# Nanobody mutations against a PRD domain-containing protein

Target, a PRD domain-containing protein: MRRTVMDDQLALRIQLFREGGQVKPEVADFVAAELAALEAEGHLVTEATAAMLTSHLMMAVGRLLNGEPIEQFLTDDQVAAELADHPEAVVRARAVAARAERELGAALPESEINFLGMHLAVLARHSPPAATS

Starting nanobody (both chains are numbered sequentially): QVQLQESGGGLVQAGGSLRLSCAASRSDFITTEDNWYRQPPGMQRELVATIFGDDFILYADSVKGRFTISRDRARNTVYLQMNSLKPEDTGVYYCNADMHTEESLLEQEYWGQGTQVTVSS

In silico complex, binder last:
């Protein structure tokens, strides 16, 4: 029902990544659509709450499509242990990953899905009290 | 617990330069993304610059060509070199970085307390 306009500063971040040549237009559009979907579900999606989620998702998908995966500095075991208490974030991350594969051919590896889940758990934490997680 | 501390702010005349530093309290703290924001008097905090990884850098249009963000991983410090300063650059400058603390990997961005930059005409 409610139409939402993306936060101006977050939209600017996406535009700067696109103009900087790091991500293709279809990746930027995909990420914008995913952020809009999160906002429609009741999350607070602004530069303050989602800047790093936005950057990470754009870079993870964009580099995967270019054959240049992002280097990780946390072990998969550490990430999995943290996510054990956040199953809803994992479900959401897998849904985003499934859409990335269908829409862009970007088959994100498990490590990237888990890292996305961590960012989504953080986003849920910063949502308004009425949309508690 | 990781703490970020901004330093290097102050009072400077228009046309002058300042270098801000954002240092993490732990040498083993590694970040993927670091940002500088500023909050002008009575206004919203706004993005100034971003560094992602070691080689992808963004600037707000209002500072492009005058400001340079850089990272020194050996010192675990992010810098903002600000040249050709204008009164419009006045504000509190904040750094933040993506979260990884010894206590929780889910701690979001850690923010410093800010450093005041005042540019007089």
């Amino acid at each position: 029902m409610r139409r939402t306009v993306m936060d101006d500063q977050l939209a600017l971040r996406i535009q700067l990544f696109r103009e900087g040549g790091q991500v293709k237009p279809e990746v930027a559009d995909f990420v914008a659509a995913e952020l809009a979907a999160l906002e429609a579900e009741g999350h607070l999606v602004t530069e303050a709450t989602a800047a790093m989620l936005t950057s990470h998702l754009m870079m993870a998908v964009g580099r995967l499509l270019n054959g240049e995966p992002i280097e990780q500095f946390l072990t998969d075991d550490q990430v999995a242990a943290e996510l054990a208490d956040h199953p809803e974030a994992v479900v959401r991350a897998r849904a985003v990953a499934a859409r990335a594969e269908r829409e862009l051919g970007a088959a994100l590896p498990e490590s990237e899905i888990n890292f996305l889940g961590m960012h989504l758990a953080v986003l849920a934490r910063h949502s308004p009290p009425a949309a508690t997680s | 617990q990781v703490q970020l501390q901004e330093s290097g702010g102050g009072l400077v005349q228009a046309g002058g330069s300042l270098r801000l530093s954002c240092a993490a309290s732990r040498s083993d703290f590694i970040t993927t993304e670091d940002n500088w924001y500023r909050q002008p008097p009575g206004m919203q905090r706004e993005l100034v610059a971003t560094i992602f990884g070691d080689d992808f850098i963004l600037y707000a249009d209002s500072v492009k060509g005058r400001f340079t963000i850089s990272r020194d991983r050996a010192r675990n410090t992010v810098y903002l070199q600000m040249n050709s300063l204008k009164p419009e650059d006045t504000g509190v400058y904040y750094c933040n970085a993506d979260m990884h603390t010894e206590e929780s990997l889910l701690e979001q961005e850690y923010w410093g307390q800010g450093t005041q930059v005042t540019v007089s005409s």

All structures and binding effects here are computed, not measured.

## Round 1: F52W, N96I, L106Y

How do these mutations affect the starting nanobody, our initial reference?

Prediction: Binding is predicted to stay about the same, so the reference stands. In CDR2, Trp52 keeps phenylalanine's contacts and adds target Ile70, while CDR3's Ile96 sits closer against target Met52. Tyr106 gains hydrogen bonds to the target's Glu82 and Leu83 backbone but leaves its Val122. The extra contacts bring no evident benefit.

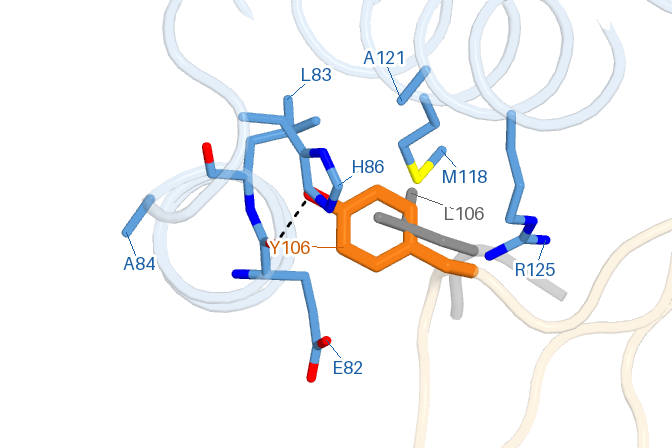
L106Y near target Glu82, Leu83 and Met118, with old side chains gray, new ones orange and target residues blue. Here and below, any dashes link polar atoms that lie close in one sampled model; the discussion ignores those that don't recur across predictions.

## Round 2: E33Y, F52L, L105I

What follows from changing all three CDRs?

Prediction: The variant is predicted to bind much more weakly and is discarded. No reliable complex emerges, leaving the cause uncertain. CDR1's Glu33 formed a salt bridge with target Arg13, which neutral tyrosine cannot do. Phe52 lay against target Ser55, His56 and Met59, and Leu105 against target Leu74 and Met118.

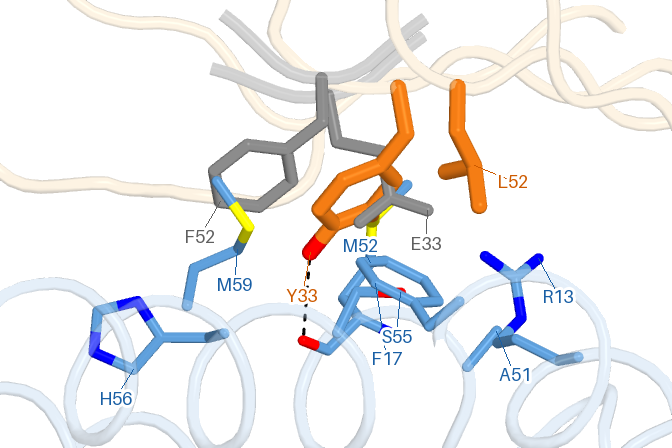
E33Y and F52L near target Arg13, Ser55 and Met59.

## Round 3: F52L, E107P, Q108E

How does F52L fare alongside these CDR3 mutations?

Prediction: Together they are predicted to improve binding, and become part of the reference. Leu52 still touches target Ser55 and Met59. Where Glu107 only brushed target Arg125, Pro107 rests against the target's Met118, His119 and Val122. Glu108, replacing a glutamine without lasting contacts, pairs with Arg125. Better matching of nonpolar surface and charge may explain the gain.

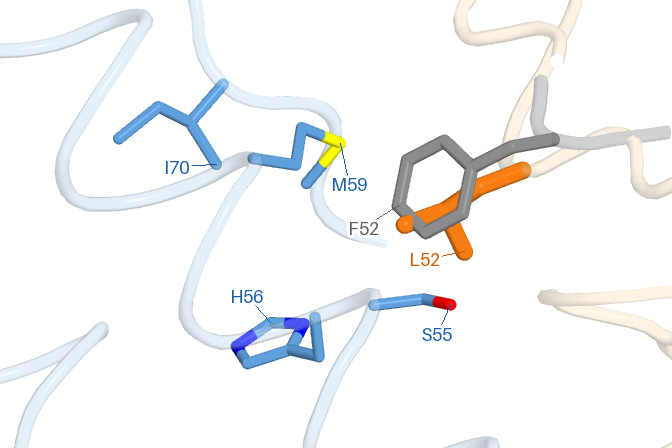
F52L beside target Ser55, His56 and Met59.

## Round 4: N35L, L105N

What if one position turns nonpolar and another polar?

Prediction: A large loss of binding is predicted, without a trustworthy pose, and the reference stays. Leucine cannot reproduce the hydrogen bond from CDR1's Asn35 to target Arg13. Asparagine offers less nonpolar surface than Leu105 laid against target Gln78 and Glu82. Either could matter.

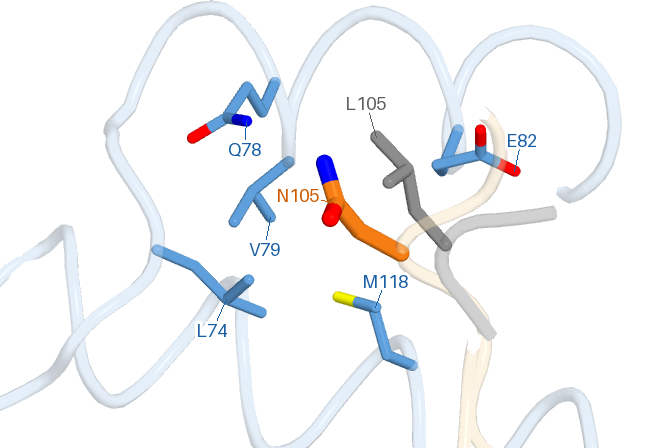
L105N near target Leu74, Gln78 and Glu82.

## Round 5: Y59T, D98A

What do smaller side chains do here?

Prediction: This pair is predicted to boost binding and is carried forward. CDR2's Thr59, like tyrosine, only grazes target Leu16. CDR3's Ala98 touches target Met52 as aspartate did, but plausibly spares the cost of burying a charge against methionine. Binder Asp54 also gains a backbone hydrogen bond to target Glu71.

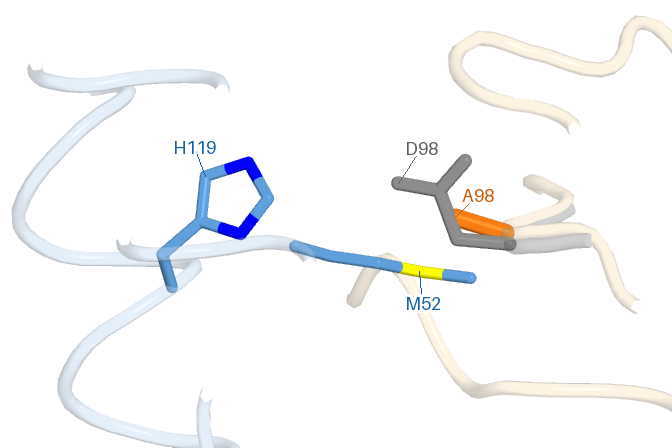
D98A beside target Met52 and His119.

## Round 6: D54E, T59M, S104G

What happens when these CDR2 and CDR3 residues change length?

Prediction: Weaker binding is predicted, so none is kept. Glu54 retains both the backbone bond to target Glu71 and the like charge nearby. Met59 and Gly104 remain marginal, by target Leu16 and Glu82 respectively. Binder Leu105 loses target Leu74, but the contacts offer no clear explanation.

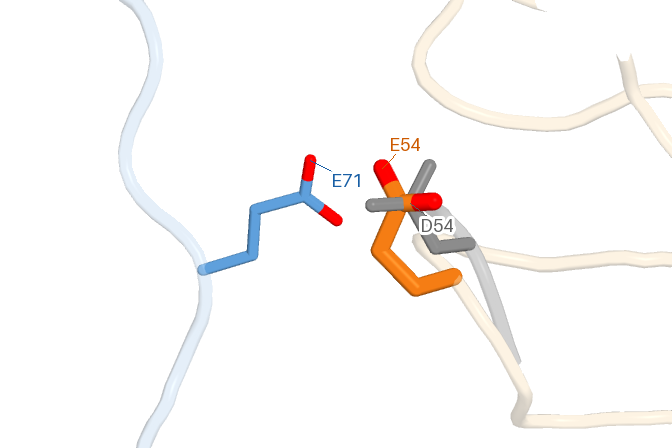
D54E beside target Glu71.

## Round 7: G53P

How does proline in place of CDR2's Gly53 affect binding?

Prediction: It is predicted to impair binding, and glycine stays. Neither residue does more than skim the target near Glu71. However, the salt bridge to target Arg63 passes from binder Asp55 to Asp54, and binder Phe56 loses target Met58 and Arg63. Proline's restricted backbone probably reshapes the loop.

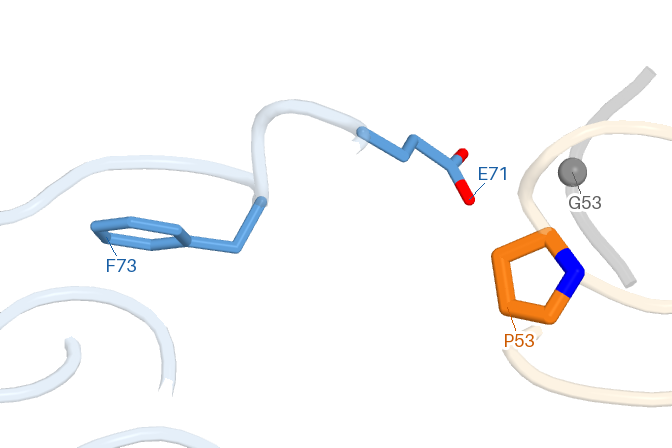
G53P near target Glu71 and Phe73.

## Round 8: F56M, L105I, L106Y

What comes of exchanging these hydrophobic residues?

Prediction: Binding is predicted to be much weaker, leaving the reference unchanged. CDR2's Met56 gives up phenylalanine's contacts with target Val23, Met58 and Arg63. Ile105 loses target Leu74 and the backbone bond to target Glu82, while reaching Val79 and Met118. Tyr106 hydrogen-bonds to target His86. Since L106Y appeared in round 1 without a net loss, the others are likelier causes.

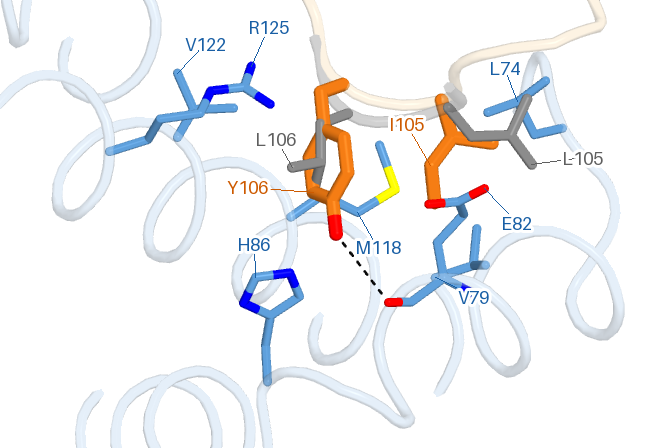
L106Y and L105I near target Glu82, His86 and Met118.

## Round 9: F56I

What does changing only position 56 reveal?

Prediction: Isoleucine is predicted to diminish binding sharply and is dropped. It keeps target Gln22 and Met59 but loses Phe17, Val23, Met58 and Arg63. A broad aromatic ring apparently fills this site in a way that a smaller, branched chain cannot.

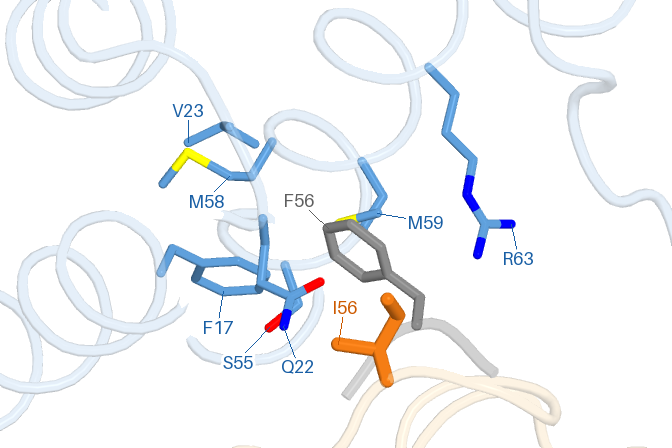
F56I among target Phe17, Gln22, Met58 and Met59.

## Round 10: E33D, D55Y, T59Y

How do a shorter acid and added tyrosines perform?

Prediction: They are predicted to impair binding greatly and are not retained. Asp33 lacks glutamate's salt bridge to target Arg13, bonding to target His56 instead. Tyr55 trades the salt bridge with target Arg63 for contacts with His56, Ile70 and Phe73. Tyr59 makes no lasting contact. The lost charge pairs may outweigh the new packing.

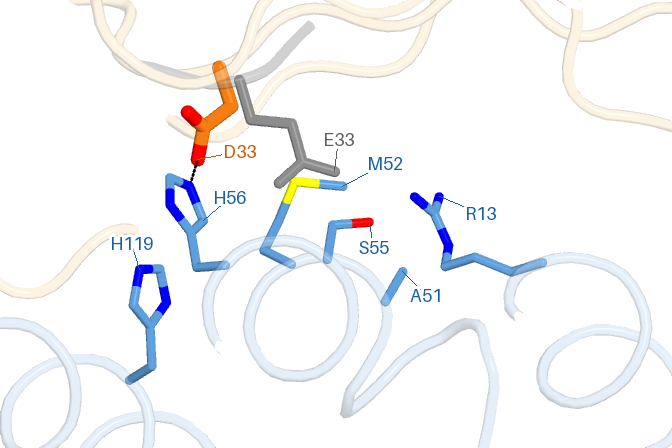
E33D near target Arg13, Met52 and His56.

## Round 11: T32N

What does this polar swap in CDR1 do?

Prediction: The nanobody is predicted to bind more tightly, and Asn32 joins the reference. It lies against target Phe73, as threonine did, so the benefit may be indirect. Binder Glu33 exchanges its Arg13 salt bridge for contact with target Phe73 and a hydrogen bond to target His119. Binder Glu108 gains a hydrogen bond to target His126.

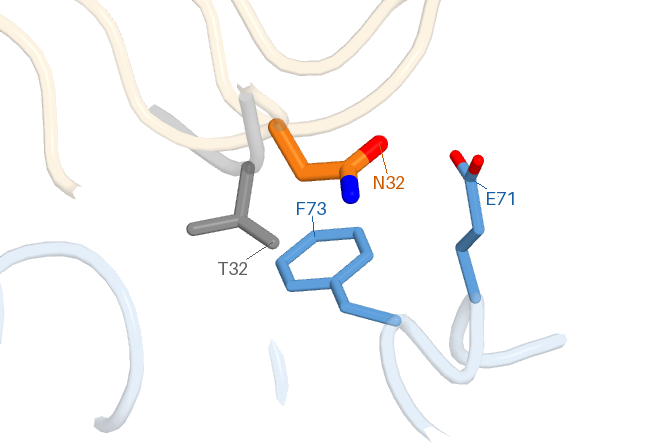
T32N beside target Glu71 and Phe73.

## Round 12: L52K, G53A, F56T

How does CDR2 respond to these substitutions?

Prediction: Far weaker binding is predicted, with no dependable pose, so the reference holds. Lysine puts a charge where Leu52 met target Ser55, His56 and Met59, and alanine restricts the backbone at 53. Threonine removes the Phe56 ring, a plausible cause given round 9.

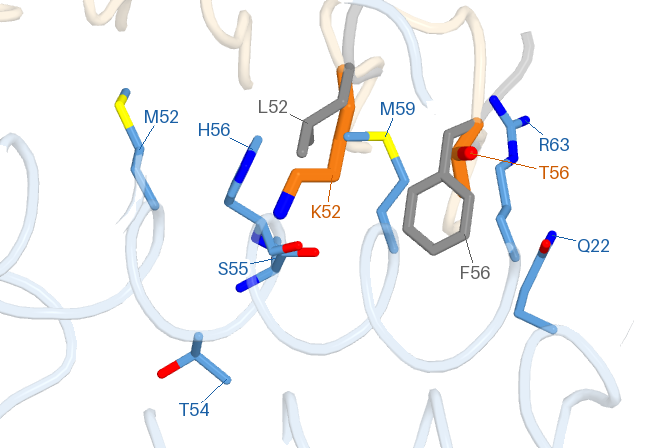
F56T and L52K near target Gln22, His56 and Met59, with the variant overlaid on the reference pose.

## Round 13: N32D, L58N

What is the effect of making these positions more polar?

Prediction: The pair is predicted to diminish binding greatly and is set aside. Asp32 has only a glancing contact with target Phe73. CDR2's Leu58 covered target Leu16 and Phe17, whereas Asn58 leaves Leu16 and touches Gln22. Both replacements seem poorly suited to their nonpolar neighbors.

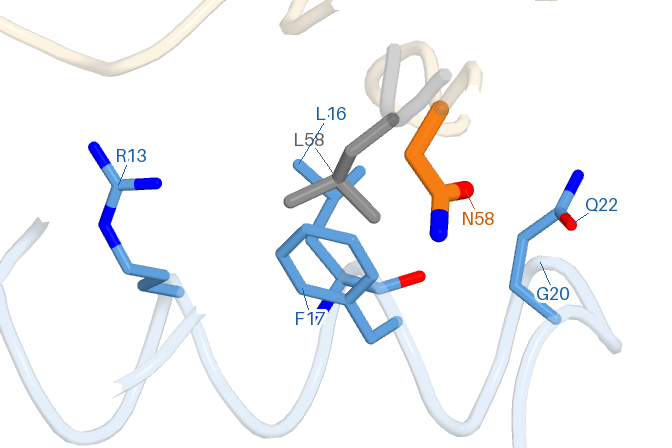
L58N near target Leu16, Phe17 and Gln22.

## Round 14: E109Q

What happens when this CDR3 acid becomes an amide?

Prediction: Tighter binding is predicted, making this the new reference. Glu109 hardly reached target Ala48, but Gln109 hydrogen-bonds to its backbone and rests on target Met52. The amide can donate a hydrogen bond, which charged glutamate cannot, and probably sits more comfortably beside methionine.

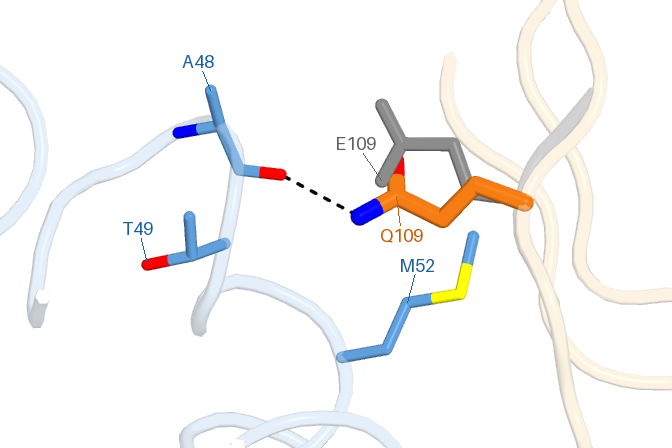
E109Q beside target Ala48, Thr49 and Met52.

## Round 15: G53A, D55G, L106M

What follows from moving CDR2's glycine and introducing methionine in CDR3?

Prediction: These mutations are predicted to impair binding and are left out. Ala53 and Gly55 make no sustained contact, and the salt bridge from Asp55 to target Arg63 disappears. Met106 trades target Glu82 for Ala121 and Val122, which may not compensate.

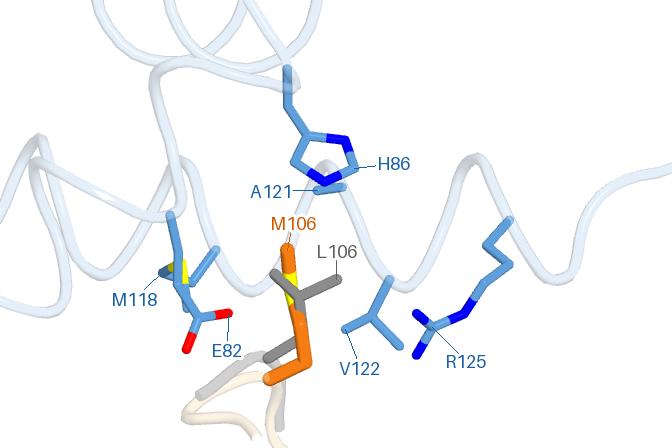
L106M near target His86, Met118 and Val122.

## Round 16: H100R, P107Y

How do larger residues fare in CDR3?

Prediction: The variant is predicted to bind far more weakly, so the reference remains. His100 lay against target Phe73 and Phe115, but Arg100 merely brushes target Leu74. Tyr107 reaches Phe115 while abandoning proline's contacts with target Met118, His119 and Val122. The smaller rings appear to fit better.

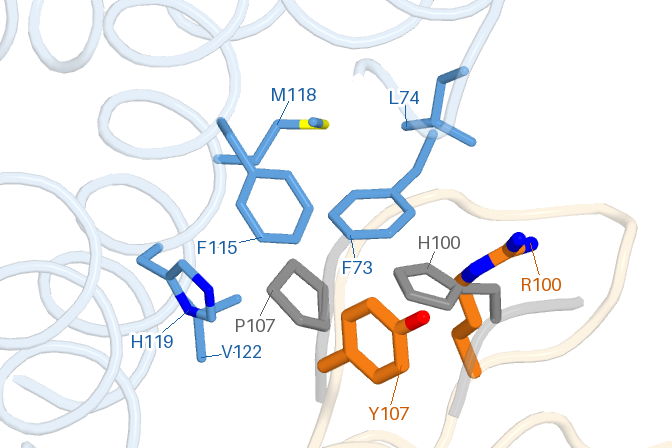
P107Y and H100R near target Phe73, Phe115 and Met118.

## Round 17: T59F, L106P, E108L

What do these nonpolar replacements do?

Prediction: A steep drop in binding is predicted, and none is adopted. Phe59 stays peripheral, and Pro106 loses target His86. Leu108 forfeits the salt bridge to target Arg125 and the hydrogen bond to His126. Binder Ser104 and Leu105 also lose their bonds to target Glu82, perhaps because proline distorts the loop.

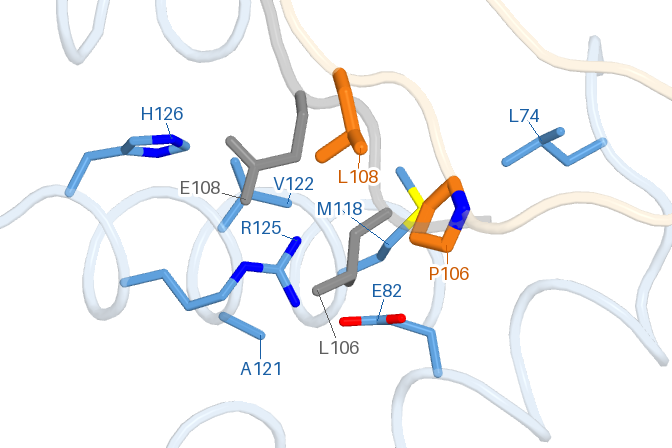
L106P and E108L near target Glu82, Arg125 and His126.

## What this target wants from a binder

The best design comes from round 14. It carries T32N, F52L, Y59T, D98A, E107P, Q108E and E109Q, and is predicted to bind much more tightly than the start, with a confidently modelled interface.

Its sequence: QVQLQESGGGLVQAGGSLRLSCAASRSDFITNEDNWYRQPPGMQRELVATILGDDFILTADSVKGRFTISRDRARNTVYLQMNSLKPEDTGVYYCNAAMHTEESLLPEQYWGQGTQVTVSS

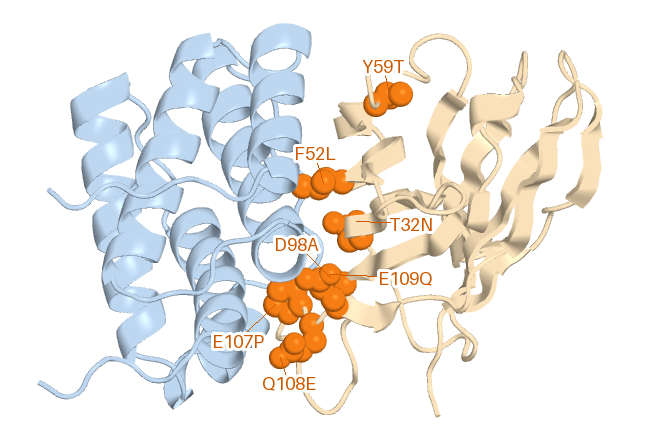
The final complex, with the target pale blue, the binder pale orange and mutated side chains as orange spheres.

In CDR2, the predictions favor flexible Gly53 and aromatic Phe56, the latter lying against target Phe17, Met58 and Met59. Elsewhere they favor asparagine at 32 beside target Phe73, and glutamine at 109 to bond with the target's Ala48 backbone.

Other preferences are less certain because they come from combined mutations. Nonpolar Leu52, Leu58, Ala98 and Leu105 to Pro107 cover the target's hydrophobic patches, and His100 meets its Phe73 and Phe115. Acids at 55 and 108 pair with target Arg63 and Arg125, while polar Glu33 and Asn35 bond to target His119 and Arg13.

The predictions argue against shrinking Phe56, stiffening position 53, removing those acids, or placing charge against the target's nonpolar surfaces.